# Nanobody mutations against a putative Halovivax redox protein

The target was a putative redox protein (regulator of disulfide bond formation) from Halovivax.

Target sequence: MTNPSDADVTIDSRGATCPGPLMDLIGRVKTLDPGTTVALRTSERNSTTDVPAWLDEAGHDLVEIDEGDDEWTIYLEVT

Starting nanobody, numbered sequentially: QVQLQESGGGLVQAGGSLRLSCAASGTIASDNIMGWYRQAPGKEREFVATISVDGITNYADSVKGRFTISRDNAKNTVYLQMNSLKPEDTAVYYCAVLALGRGSFAFADLYWGQGTQVTVSS

All structures and binding outcomes here were predicted computationally, not measured.

## CDR1 and CDR3 around target Pro19 and Trp54

Round 1 tested Ile33→Gln/Leu98→Ile. Both original residues packed against target Pro19, and Leu98 also against Met23. The predicted effect was strongly negative, with no reliable binding pose. A polar amide or altered branching may have suited this nonpolar patch poorly.

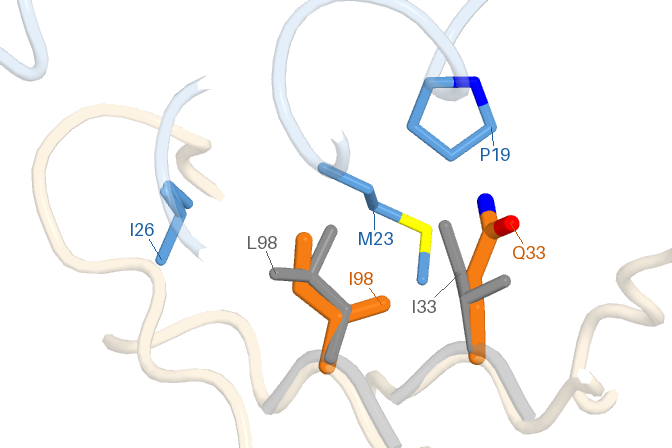
Ile33→Gln/Leu98→Ile near target Pro19, Met23 and Ile26, with old side chains gray, new ones orange and target residues blue. Dashes in these pictures mark polar contacts in a single prediction; the text follows the consensus of the predictions, so the two can differ.

Round 2 made Ala108→Val, at a residue whose backbone hydrogen-bonded to target Trp54. This had a large negative predicted effect and left the pose uncertain. Branched valine may have crowded the close approach that this bond requires.

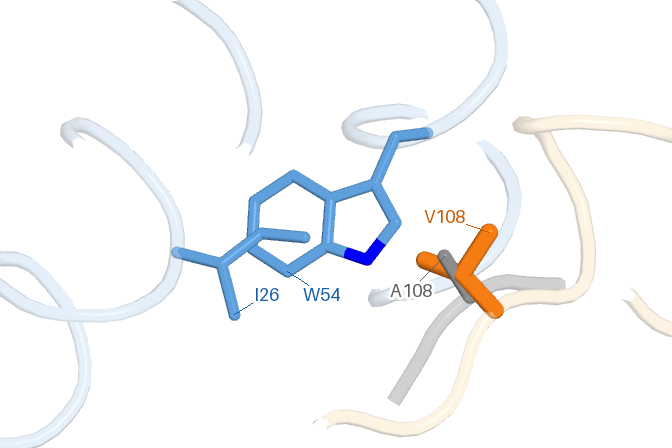
Ala108→Val beside target Ile26 and Trp54.

Round 3 paired Ile33→Thr/Phe105→Tyr. Ile33 lay on target Pro19, and Phe105 on Cys18, Pro19, Leu22 and Asp50. The predicted effect was positive, and the variant became the parent for subsequent mutations. Tyr105 kept the ring's contacts and Thr33 added target Met23, although binder Asn58 lost its hydrogen bonds to target Thr17 and Cys18. The smaller threonine may have seated better.

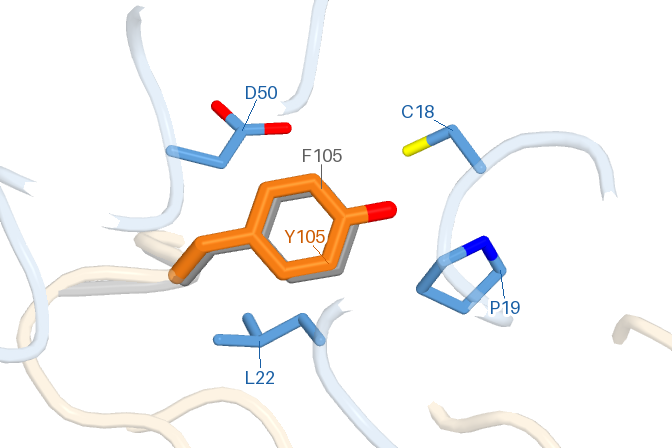
Phe105→Tyr among target Cys18, Pro19, Leu22 and Asp50.

## CDR2 and neighboring loop positions

Round 4 introduced Ser52→Val/Ala99→Val/Phe107→Leu. Only Phe107 had a steady contact, with target Glu57. The predicted effect was positive, and all three were carried forward. Leu107 still packed on Glu57, Val52 grazed target Cys18 and Pro19, and Val99 made no stable contact. Binder Leu110 regained target Met23, lost in round 3. Packing may have improved, but no single mutation could be credited.

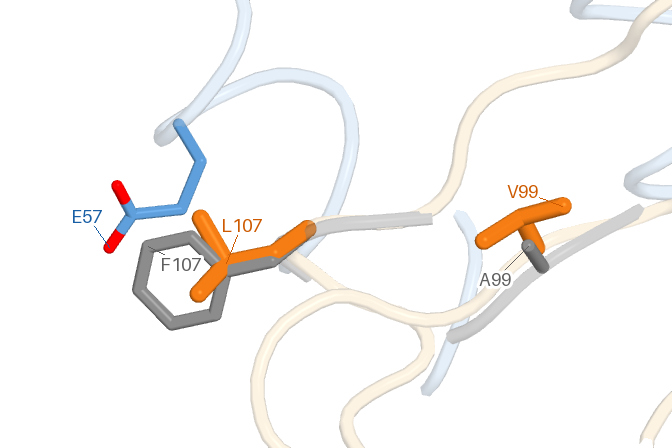
Phe107→Leu and Ala99→Val, with target Glu57.

Round 5 combined Thr33→Val/Asn58→Gly/Ala108→Ser. In the parent, Thr33 touched target Pro19, Asn58 skimmed Gly15 to Thr17, and Ala108 bonded to Trp54. A strongly negative effect was predicted. Val33 and Ser108 preserved their contacts and Gly58 still brushed Thr17. Binder Phe47 gained target Ala16 and Gly20, while Tyr105 lost Cys18 and Glu44 lost Arg28, suggesting a shifted fit.

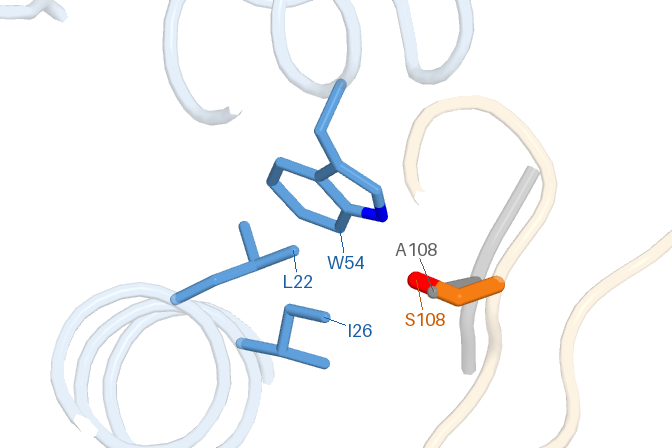
Ala108→Ser near target Leu22, Ile26 and Trp54.

## CDR3 along the target helices

In round 6, Leu98→Tyr/Ala108→Gly/Leu110→Ile altered the Trp54-bonded alanine and two leucines on target Met23. Leu98 also touched target Pro19, while Leu110 touched Ile26 and made a backbone hydrogen bond to Lys30. The predicted effect was strongly negative, and no dependable pose emerged. Reshaped packing or a looser, glycine-containing loop could have been responsible.

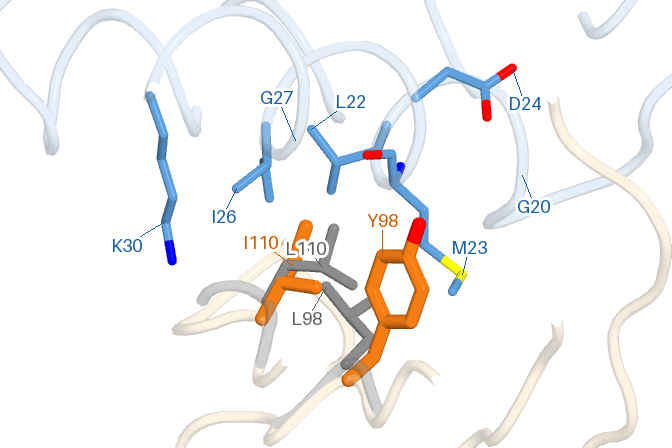
Leu98→Tyr/Leu110→Ile laid onto the parent's pose, with target Gly20, Leu22, Met23, Asp24, Ile26, Gly27 and Lys30.

Round 7 tried Leu98→Tyr/Ala106→Ile, enlarging the residues on target Pro19/Met23 and Ala53, respectively. This gave a large negative predicted effect and an unresolved pose. The shared tyrosine made position 98 a suspect, though it was never mutated alone.

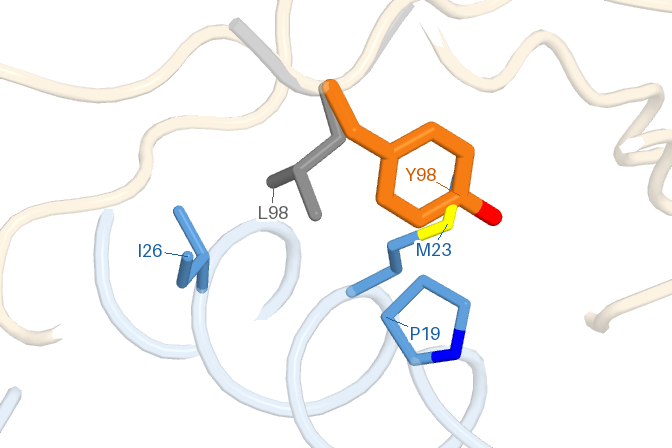
Leu98→Tyr laid onto the parent's pose, near target Pro19, Met23 and Ile26.

## The edge of CDR1 and the site around target Leu22

Round 8 made Asp31→Ile, at a position without steady target contact. The predicted effect was positive, and this design became the parent. Ile31 also stayed clear of the target, but binder Thr33 recovered its packing on target Met23 while Tyr37 stopped packing on Asp24. The contacts offered no direct explanation, though an effect on loop shape or charge was possible.

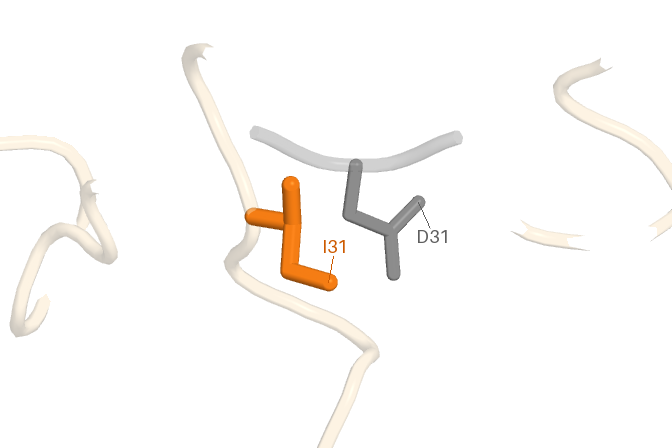
Asp31→Ile, with the old binder laid onto the new pose and no target residue close enough to draw.

Round 9 reversed an earlier mutation with Tyr105→Phe, at the ring touching target Cys18, Pro19, Leu22 and Asp50. The predicted effect was neutral, so the parent was kept. Phenylalanine made the same contacts. The hydroxyl therefore seemed dispensable, pointing to Thr33 as the likelier source of the gain in round 3.

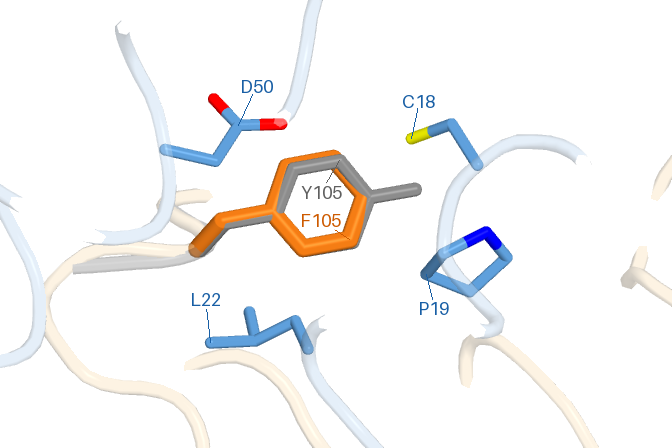
Tyr105→Phe among target Cys18, Pro19, Leu22 and Asp50.

Round 10 applied Thr33→Tyr/Tyr105→His/Ala106→Trp. Besides the ring site, this involved Thr33 on target Pro19 and Met23, and Ala106 on Ala53. The predicted effect was strongly negative, with no trustworthy pose. Two bulky additions and a more polar ring each offered a plausible cause.

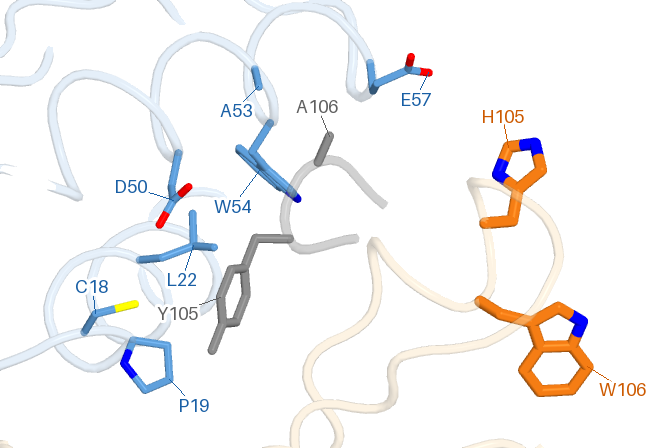
Tyr105→His/Ala106→Trp laid onto the parent's pose, with target Cys18, Pro19, Leu22, Asp50, Ala53, Trp54 and Glu57.

Round 11 used Leu98→Trp/Tyr105→Trp/Leu110→Phe, enlarging three residues that together covered the target from Cys18 to Ile26. The prediction was for a strongly negative effect. Trp98 hydrogen-bonded to the target Met23 backbone but left Pro19, as did Thr33. Trp105 traded target Cys18 and Asp50 for Met23 and Ile26, and Phe110 moved from Met23 toward Gly27 and Lys30. The larger rings apparently displaced the original packing.

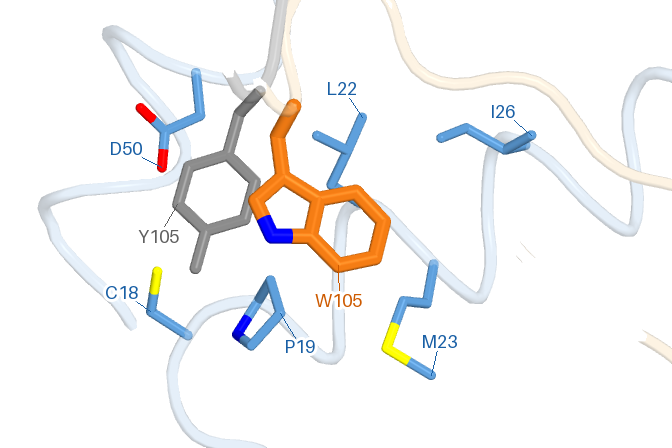
Tyr105→Trp with target Cys18, Pro19, Leu22, Met23, Ile26 and Asp50.

## CDR1 beside target Pro19

Round 12 tested Asn32→Met, where asparagine only grazed target Pro19. The predicted effect was large and negative. Met32 had no steady contact, but so small a loss hardly explained the result. Asparagine may have supported the loop's conformation.

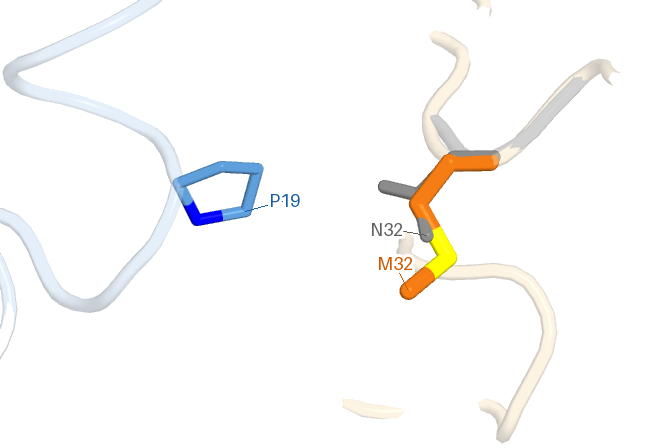
Asn32→Met near target Pro19.

Round 13 combined Thr33→Ile/Val52→Ser/Tyr105→Val. All three parent residues bordered target Pro19, Val52 only lightly. Their joint predicted effect was strongly negative. Ile33 kept target Pro19 and Met23, Ser52 lost contact, and Val105 retained only Leu22 and Asp50. Valine was probably too short to cover Cys18 and Pro19 as the ring had.

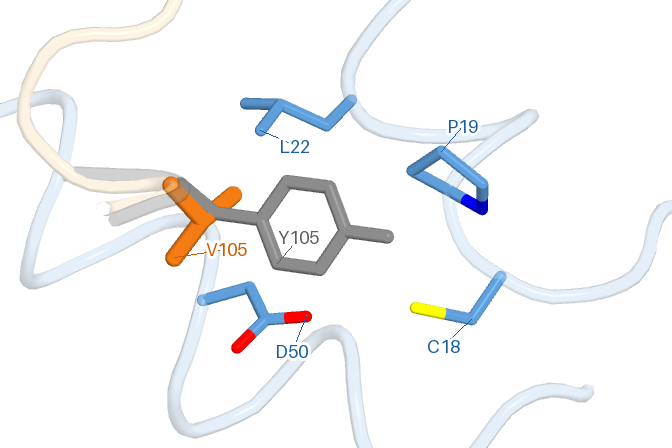
Tyr105→Val with target Cys18, Pro19, Leu22 and Asp50.

Round 14 examined Thr33→Ile alone, at the contact with target Pro19 and Met23. It carried a strongly negative predicted effect. Ile33 touched only Pro19, though it had reached Met23 in round 13, so that loss was unlikely to be the whole cause. Threonine's small size or its hydroxyl appeared to matter.

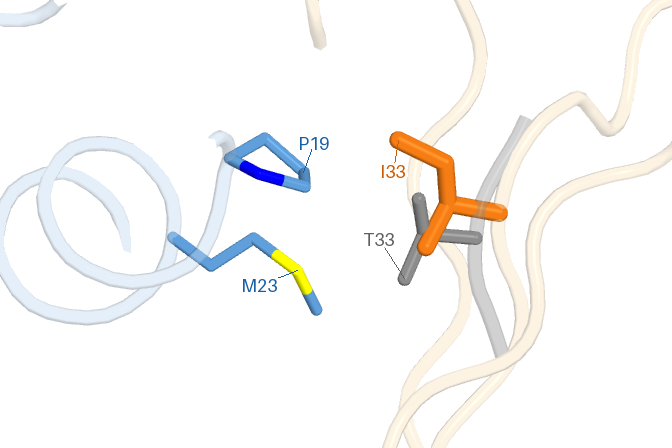
Thr33→Ile beside target Pro19 and Met23.

## CDR3 against target Ala53 to Glu57

Round 15 made Ala106→Phe/Leu107→Ile/Ala108→Ser, at residues contacting target Ala53, Glu57 and Trp54, respectively. The effect was predicted to be strongly negative, and the pose became unreliable. The cause was not isolated, but every replacement of Ala108 had accompanied a large loss, suggesting a closely fitted site.

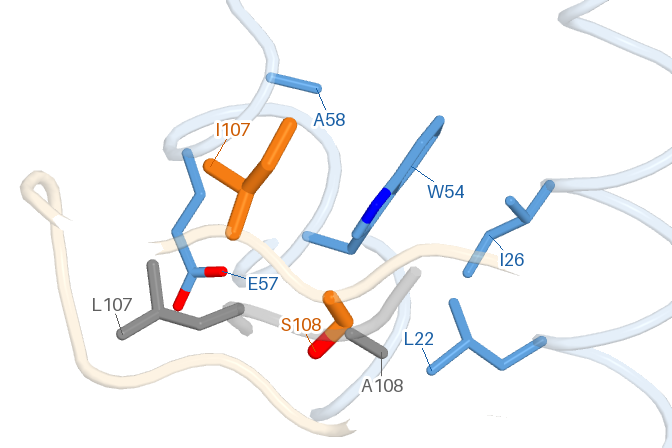
Leu107→Ile/Ala108→Ser near target Leu22, Ile26, Trp54, Glu57 and Ala58.

Round 16 tested Ala106→Arg, at the contact with target Ala53. The predicted effect was negligible, and the parent stayed. Arg106 kept Ala53 and also packed on target Glu57, without a salt bridge. The position evidently had room for a long, flexible side chain, so bulk at 106 need not have caused the earlier losses.

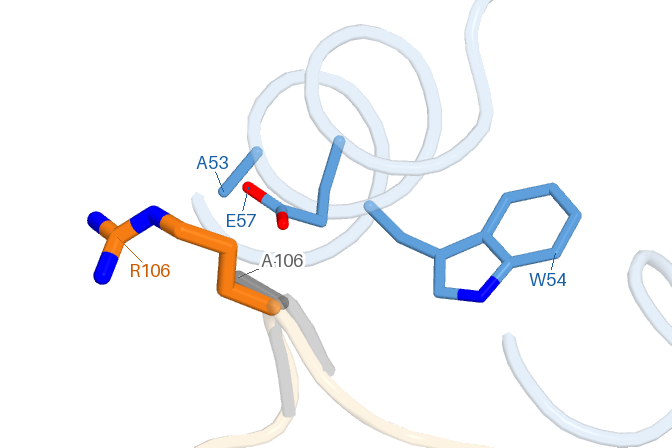
Ala106→Arg near target Ala53, Trp54 and Glu57.

## The interface as a whole

The best design came from round 8 and carried Asp31→Ile/Ile33→Thr/Ser52→Val/Ala99→Val/Phe105→Tyr/Phe107→Leu. Its interface was confidently modelled, and the predicted effect relative to the start was strongly positive.

Final sequence: QVQLQESGGGLVQAGGSLRLSCAASGTIASINTMGWYRQAPGKEREFVATIVVDGITNYADSVKGRFTISRDNAKNTVYLQMNSLKPEDTAVYYCAVLVLGRGSYALADLYWGQGTQVTVSS

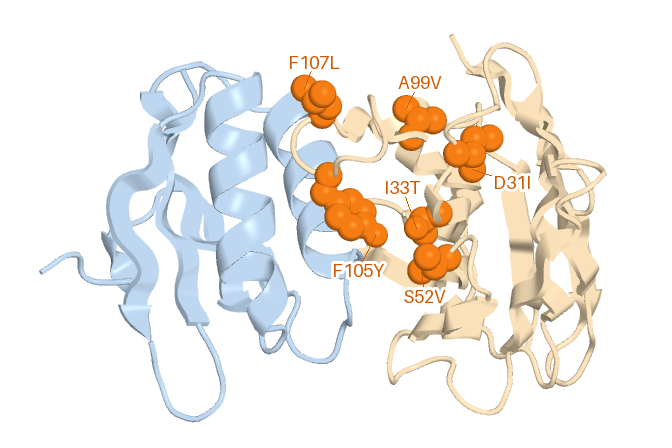
The final complex, with the target pale blue, the binder pale orange and side chains differing from the start as orange spheres.

The predictions favored close, moderately sized packing on the target's nonpolar Pro19, Leu22, Met23 and Ile26. This came from threonine at binder position 33, leucines at 98 and 110, and tyrosine or phenylalanine at 105, with binder Thr50 also on Met23. Polar contacts completed the interface: the backbones of binder Ala108 and Leu110 bonded to target Trp54 and Lys30, Tyr37 hydrogen-bonded to Asp24, and Asp109 formed a salt bridge with Lys30.

At the binder's periphery, the predictions favored isoleucine at 31 and asparagine at 32, and tolerated alanine or arginine at 106. They argued against valine at 108, isoleucine at 33 and methionine at 32. Less certainly, because these mutations came only in combinations, they disfavored replacing either leucine at 98 or 110, putting serine or glycine at 108, and using histidine, tryptophan or valine at 105.